Client: The target is a bacteriocin immunity protein from Bacilli. Its site mixes leucines with acidic and polar side chains, mostly on helices. How can a minibinder cover the greasy parts without stranding the polar ones?

Target sequence: MHLSIQNQLTLLHDLLDEQITYKKVSIDEYKQIKKLVQSIITNRDVEGELLNILPEIYYYGIKGENAQSYFAHITENEQKIKRWLRMINQVKLHQSG

Starting design: SPELDSIRRLIREYRRELADARRIVREAGGGASPEELARVEELVDNLEPTILFYERKEPRVAAALAQ

Co-folded model of the target and the binder:
């Protein structure tokens, strides 16, 4: 049984959305984001704009793991995260519909 | 609430998948290849934190809607 691309995108969205909502994260959640992006990137159904933002999200996870302040890392990247969330939602809507 | 309903549905689906994955491990009994077991164990390792994340999120969403 395989997690669907739809479920993977939903999880990625929700992980990021919670970070900007609560301004909190754990190191394990950064690792979870990195692992999830690697899984999504290898999916043959991934296309277009999603392929462009996934490396950015992966890099965000790497820097997050090494950040001295998680709060600062989130707030410095908040506009990027909001952009990524919009792009993920656009892809999810297209595949749903 | 559609958001809360979606979270609850995801939790149920993921718990079902986790139960299925754990059953495969239990029932392998030496019949499954090492590669099959490794894939299923990796799936379990991914499902457990995913379920935990949504189980923590559910009450937060419910509380926000009650306001």
């Amino acid at each position: 049984m395989h997690l669907s691309i739809q479920n993977q995108l939903t999880l990625l969205h929700d992980l990021l959305d919670e970070q900007i909502t609560y301004k909190k994260v754990s190191i394990d959640e950064y690792k979870q984001i990195k692992k999830l992006v690697q899984s999504i990137i290898t999916n043959r159904d991934v296309e277009g704009e999603l392929l462009n933002i996934l490396p950015e999200i992966y890099y965000y996870g790497i820097k997050g793991e090494n950040a001295q302040s998680y709060f600062a890392h989130i707030t410095e990247n908040e506009q990027k995260i909001k952009r990524w969330l919009r792009m993920i939602n656009q892809v999810k809507l297209h595949q749903s519909g | 609430s559609p958001e809360l309903d979606s979270i609850r549905r995801l939790i149920r689906e993921y718990r079902r998948e986790l139960a299925d994955a754990r059953r495969i491990v239990r029932e392998a009994g030496g019949g499954a290849s090492p590669e099959e077991l490794a894939r299923v164990e990796e799936l379990v390792d991914n499902l457990e934190p995913t379920i935990l994340f949504y189980e923590r999120k559910e009450p937060r969403v419910a509380a926000a809607l009650a306001q």

Consultant: It needs nonpolar cover and polar partners close together. All the structures and outcomes here are computed, and none is measured.

On the binder's second helix, Thr50, Phe53 and Tyr54 gather around target Leu11, while Lys57 and Arg60 form salt bridges with target Glu18. On its first helix, Tyr14 and Glu17 meet target Leu3 and Met1, respectively. This design is the current lead, against which replacements are compared.

Client: What does E17Q/F53L do?

Consultant: It is computed to be strongly unfavorable. Binder Glu17 rests against target Met1, and Phe53 spans target Leu11, Asp14, Leu15 and Glu18, but the variant has no reliable bound structure. Leucine may be too small to cover that patch, though the two replacements cannot be judged separately.

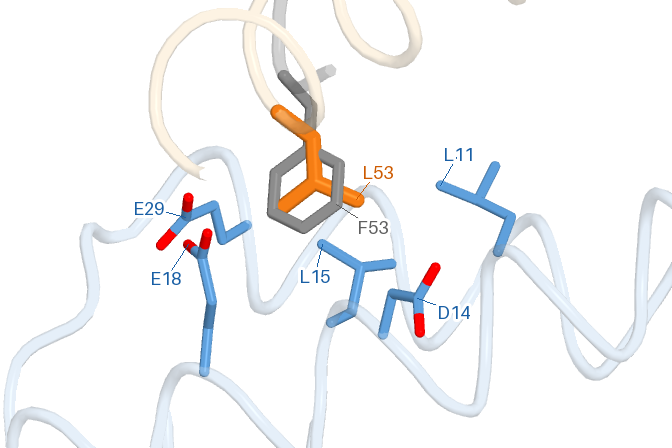
F53L beside target Leu11, Asp14, Leu15 and Glu18, with the old side chain gray, the new one orange and target residues blue. These views use one predicted model apiece and draw its polar contacts as dashes; the description keeps to bonds found in a majority of the models.

Client: And L10D, on the first helix?

Consultant: Predicted binding is essentially unchanged, so the current lead stays. Binder Leu10 only grazes target Asn7 and Thr10, and aspartate makes no lasting contact, which suggests a peripheral position. A salt bridge appears between binder Arg56 and target Glu29, without a net benefit.

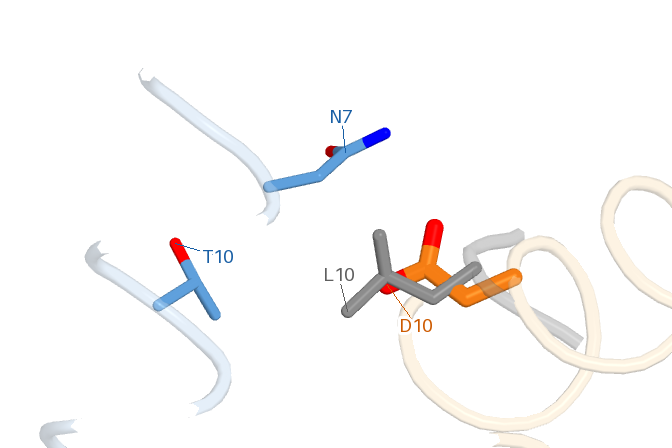
L10D near target Asn7 and Thr10.

Client: How does Y54W fare?

Consultant: The modelled interaction gets much weaker. Binder Tyr54 lies against target Leu11 and Asp14 and hydrogen-bonds to the aspartate. With tryptophan, the binder has no dependable placement. The larger ring system probably cannot reproduce that combination of fit and hydroxyl position.

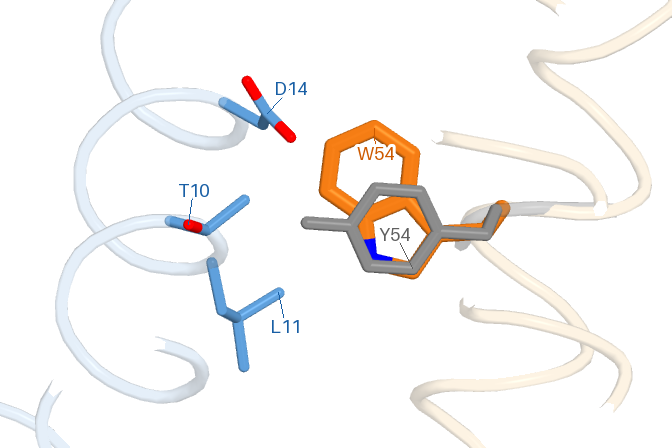
Y54W overlaid on the earlier design's pose, near target Thr10, Leu11 and Asp14.

Client: What about L43N/F53L?

Consultant: That design is expected to be a far weaker binder. Binder Leu43 only brushes target Met1, whereas Phe53 covers the patch around target Leu11 and Leu15, and the variant's binding mode is uncertain. F53L is common to both losing pairs, making it the likely cause, although it is never tested alone.

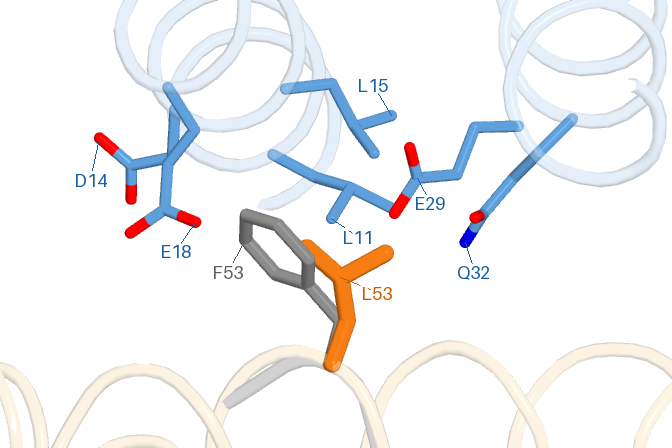
F53L overlaid on the earlier design's pose, near target Leu11, Asp14, Leu15 and Glu18.

Client: And F53Q/K57Y?

Consultant: The pair is predicted to diminish binding sharply, and no credible complex emerges. Glutamine puts a polar amide where the binder's ring covers target leucines, and tyrosine removes the charge that Lys57 offers target Glu18. Either change could be responsible.

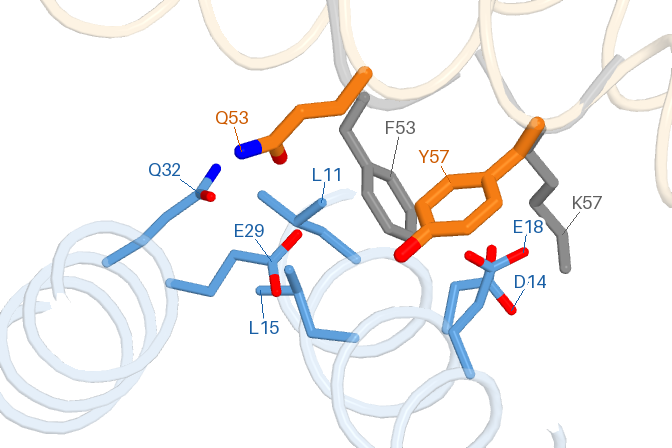
F53Q/K57Y overlaid on the earlier design's pose, near target Leu11, Leu15 and Glu18.

Client: What happens with Y14F/L43F?

Consultant: The modelled interaction gets much stronger, and this becomes the current lead. Binder Phe14 keeps the tyrosine's contact with target Leu3 and adds Asn7. Where Leu43 hardly reaches target Met1, Phe43 lies against Met1, His2 and Leu3, and binder Ala21 now meets Met1 too. The rings plausibly give the target's N-terminal loop a broader nonpolar surface to rest on, but the credit belongs to the pair.

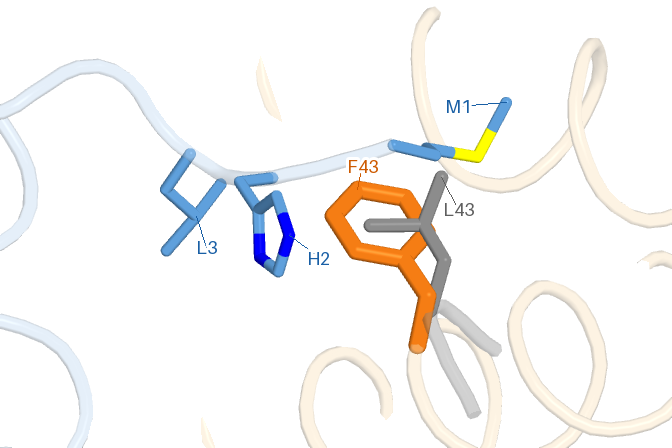
L43F beside target Met1, His2 and Leu3.

Client: How does Y54R compare with that?

Consultant: It is computed to be highly unfavorable, with no trustworthy docking arrangement. Arginine could in principle pair with target Asp14, but the binder's tyrosine already hydrogen-bonds there while also covering Leu11. A flexible, charged chain seems a poor substitute for that ring.

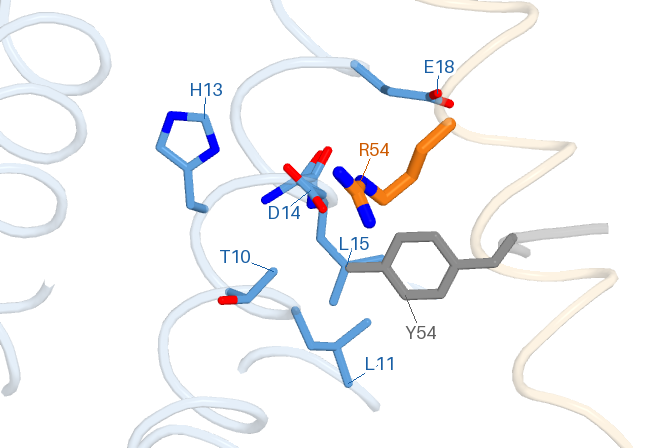
Y54R overlaid on the earlier design's pose, near target Leu11, Asp14 and Glu18.

Client: And E13Q?

Consultant: The design is expected to bind about as well as the current lead, which stays. Binder Glu13 hydrogen-bonds to target Asn7, while glutamine makes only glancing contact, and binder Ala21 loses touch with target Met1. Apparently that hydrogen bond is dispensable when a similarly shaped side chain stands in.

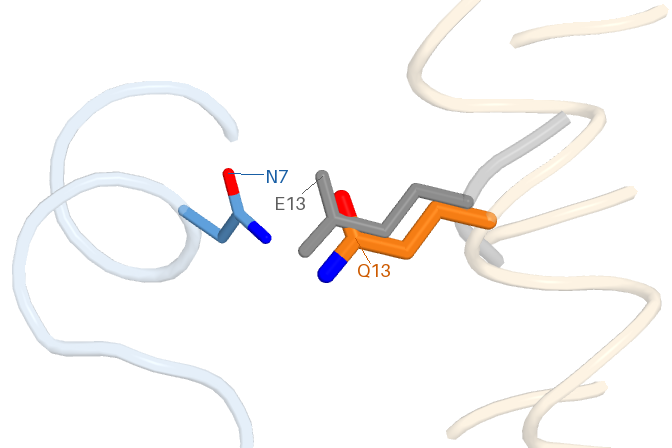
E13Q beside target Asn7.

Client: What does Y54I give?

Consultant: A much weaker binder is expected, and its position on the target is unresolved. Isoleucine is greasy enough for target Leu11, but it is shorter than the binder's tyrosine and cannot hydrogen-bond to Asp14. Hydrophobicity alone appears insufficient.

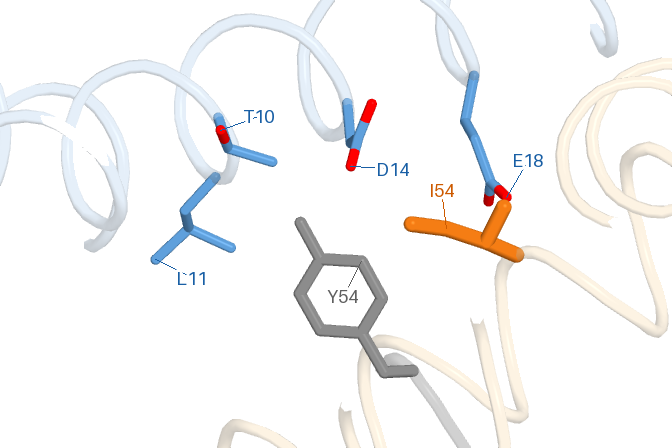
Y54I overlaid on the earlier design's pose, near target Thr10, Leu11 and Asp14.

Client: What about R60K?

Consultant: It is predicted to boost binding and joins the current lead. Binder Lys60 keeps the arginine's salt bridge to target Glu18 and also lies against Tyr22, a contact that Arg60 makes in the starting design but lacks after Y14F/L43F. Lysine's slimmer end may make it easier to reach the acid while its carbon chain rests on the ring.

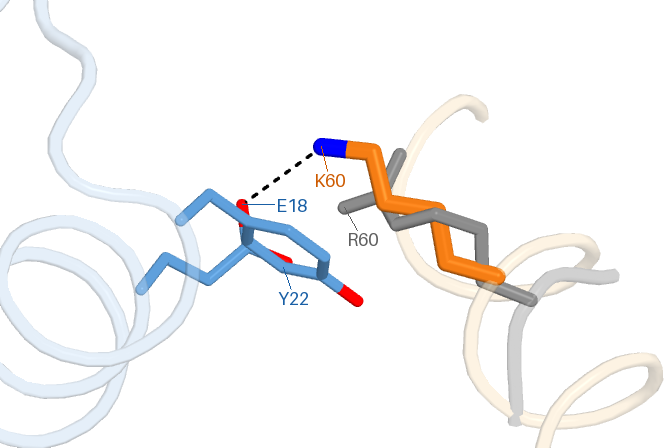
R60K beside target Glu18 and Tyr22.

Client: And F43W/P49W?

Consultant: The modelled interaction becomes far weaker. Binder Trp49 reaches target Leu15, Glu29 and Gln32, where proline only skims Gln32, and binder Asn46 gains a hydrogen bond to target Lys35. However, Trp43 holds only target His2, giving up Met1 and Leu3, and binder Thr50 loses its hydrogen bond to target Gln32. The added bulk may displace better contacts than it creates, though neither tryptophan can be singled out.

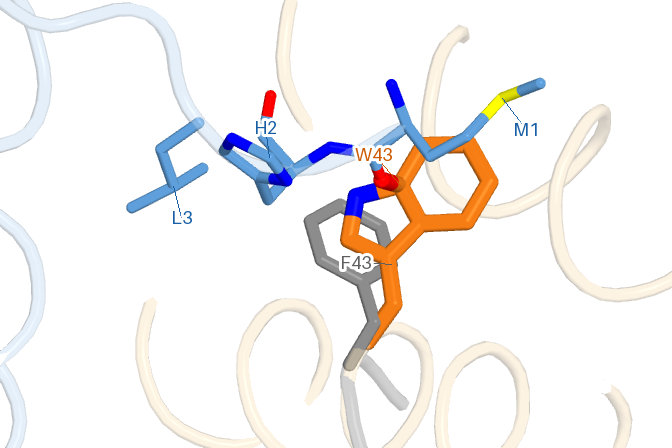
F43W beside target Met1, His2 and Leu3.

Client: How does T50L fare?

Consultant: It is predicted to diminish binding greatly, leaving no convincing bound model. Binder Thr50 touches target Leu11 and hydrogen-bonds to Gln32, so this small residue serves both a greasy and a polar neighbor. Leucine lacks the hydroxyl and may also crowd the space.

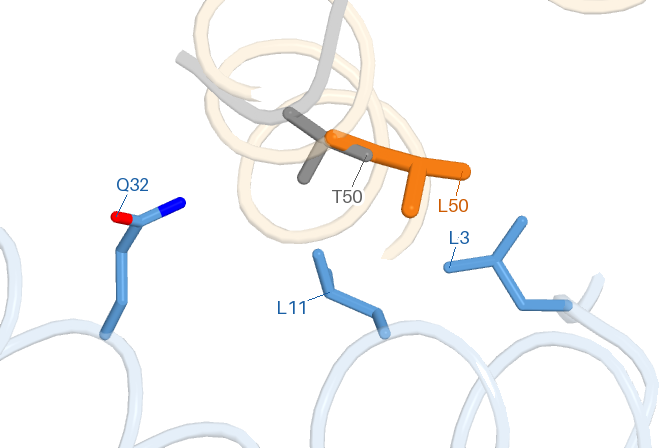
T50L near target Leu3, Leu11 and Gln32.

Client: What about F53W/Y54F?

Consultant: This combination is computed to be very unfavorable, and the binder's placement becomes doubtful. Tryptophan enlarges the ring covering target Leu11 and Leu15, while phenylalanine removes the hydroxyl that bonds to target Asp14. Keeping both positions aromatic is not enough, but the pair does not isolate the hydroxyl's worth.

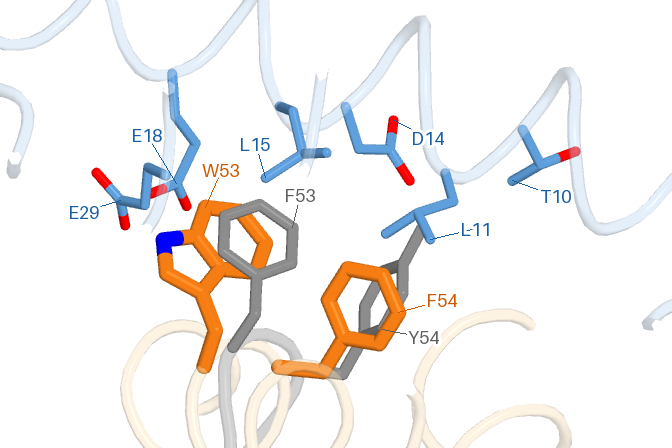
F53W/Y54F overlaid on the earlier design's pose, near target Leu11, Asp14, Leu15 and Glu18.

Client: And F53Y?

Consultant: It is expected to make a much weaker binder. The tyrosine keeps phenylalanine's contacts with target Leu11, Asp14, Leu15 and Glu18, and adds hydrogen bonds to Glu18 and the backbone of Asp14. Binder Leu47 also reaches target Leu3. Yet binder Lys57 no longer nestles against target Glu18, nor Lys60 against Tyr22. Burying a hydroxyl costs it its water, and this one may disturb the lysines too, so extra hydrogen bonds need not pay.

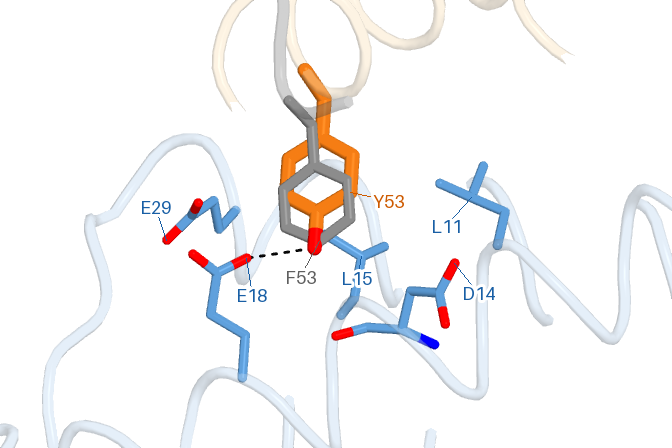
F53Y beside target Leu11, Asp14, Leu15 and Glu18.

Client: What does F14S do?

Consultant: Binding is predicted to diminish steeply, with no well-defined complex. Binder Phe14 covers target Leu3 and Asn7, and a small, polar serine probably leaves that surface bare. This argues for a large side chain here, without showing how much Y14F contributes to the earlier gain.

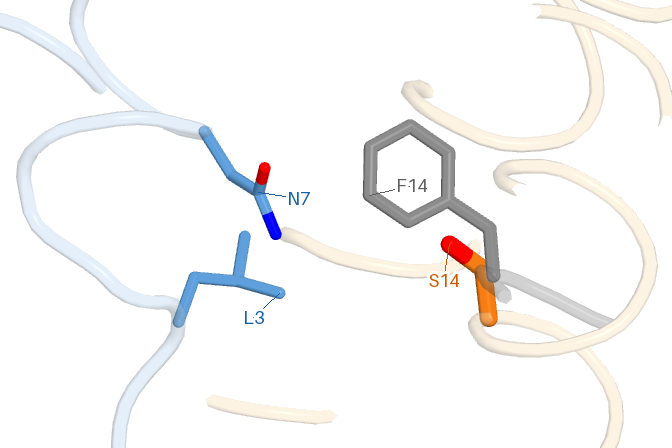
F14S near target Leu3 and Asn7.

Client: And Y54K?

Consultant: The modelled interaction is far weaker, and the binder settles into no clear position. Lysine offers target Asp14 a charge but gives Leu11 no flat ring. Like the other replacements of binder Tyr54, it suggests that the site wants tyrosine's particular shape and polar tip together.

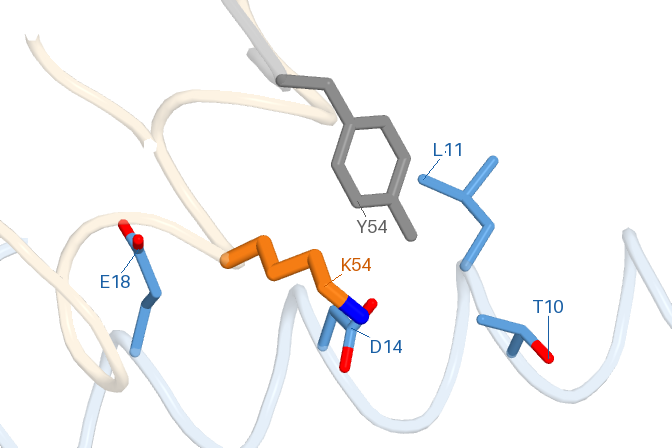
Y54K overlaid on the earlier design's pose, near target Thr10, Leu11 and Asp14.

Client: How does E17L turn out?

Consultant: It is computed to be favorable and is carried into the current lead. At this binder position, glutamate and leucine alike only brush target Leu3, so the contacts do not explain the gain. Removing a charge near a greasy patch, or stabilizing the binder's helix, might contribute.

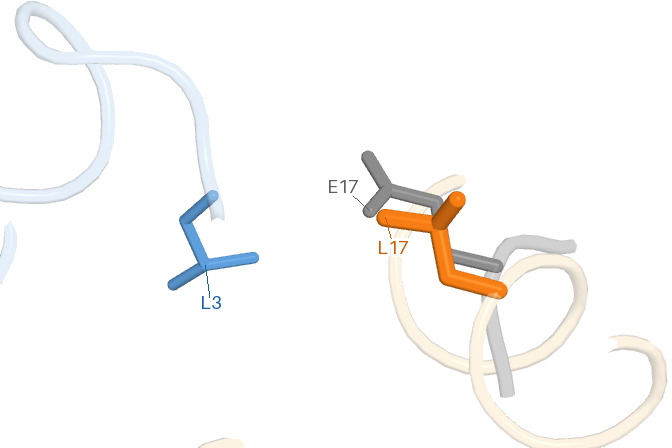
E17L near target Leu3.

Client: What about E13Q/N46D?

Consultant: That design is expected to be a far weaker binder, with no reliable pose. Binder Glu13 hydrogen-bonds to target Asn7, and Asn46 only lightly meets target Lys35. Since E13Q alone is neutral in an earlier lead, suspicion falls on N46D or the combination. A nearby lysine evidently does not guarantee that an acid will help.

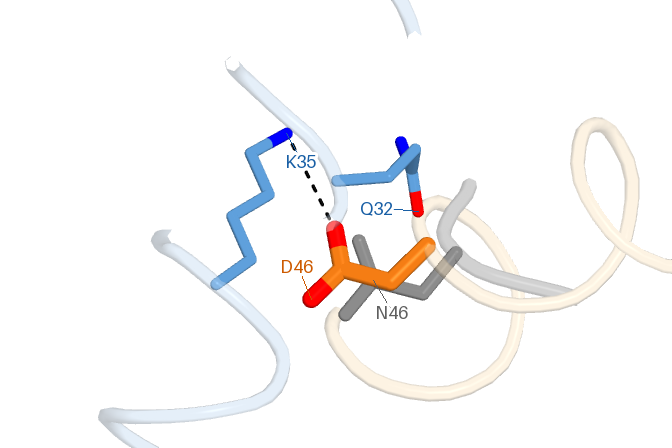
N46D near target Gln32 and Lys35.

Client: And E13R?

Consultant: It is predicted to diminish binding severely, and the bound arrangement is uncertain. Binder Glu13 gives up its hydrogen bond to target Asn7, but glutamine also loses that bond at little cost. Arginine's greater length or reversed charge is therefore the likelier problem.

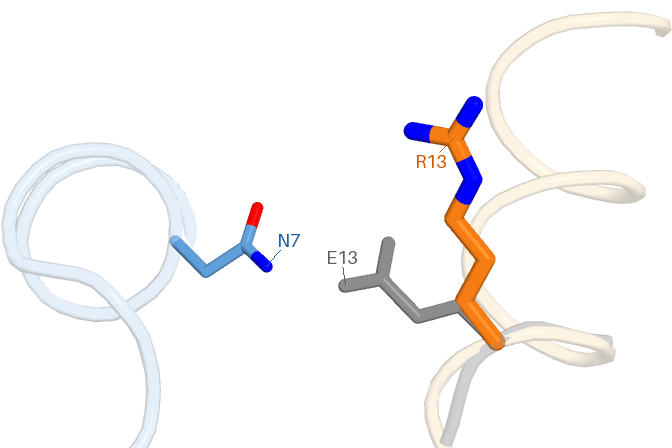
E13R overlaid on the earlier design's pose, near target Asn7.

Client: Which design is best overall?

Consultant: The one carrying Y14F/E17L/L43F/R60K. It is expected to be a far stronger binder than the starting design, and its interface is predicted with confidence.

Final design: SPELDSIRRLIREFRRLLADARRIVREAGGGASPEELARVEEFVDNLEPTILFYERKEPKVAAALAQ

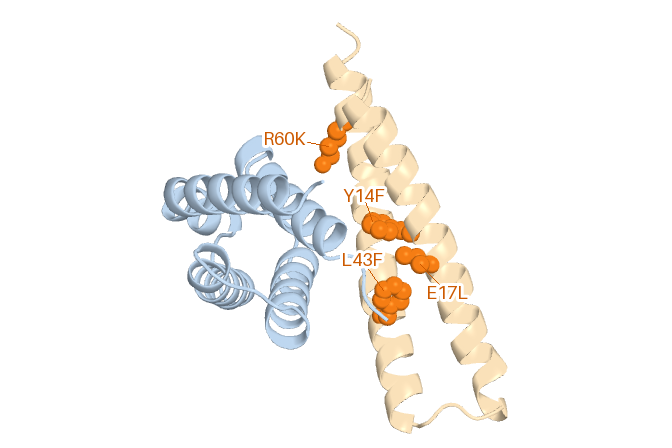
The whole final complex, with the target pale blue, the binder pale orange and side chains that differ from the start as orange spheres.

Client: So what does this target want from a binder?

Consultant: The predictions favor a closely fitted center around target Leu11. Binder Phe53 supplies a plain aromatic ring, Tyr54 a ring with a hydroxyl for target Asp14, and Thr50 a small side chain that bonds to target Gln32. At the target's N-terminal loop, they favor phenylalanines at binder positions 14 and 43, with leucine nearby at 17.

Around that center, the modelled interface uses positive charges: binder Lys57 and Lys60 for target Glu18, with Lys60 also against Tyr22, and Arg56 for target Glu29, a pairing not tested directly. Binder position 13, facing target Asn7, accepts glutamate or, in an earlier lead, glutamine.

The predictions argue against replacing binder Tyr54, adding a hydroxyl to Phe53, or placing leucine at 50, serine at 14 or arginine at 13. Paired replacements also cast doubt on resizing Phe53, on tryptophans at 43 and 49, and on aspartate at 46. Added bulk or hydrogen bonds are best avoided where they cost the contacts already in place.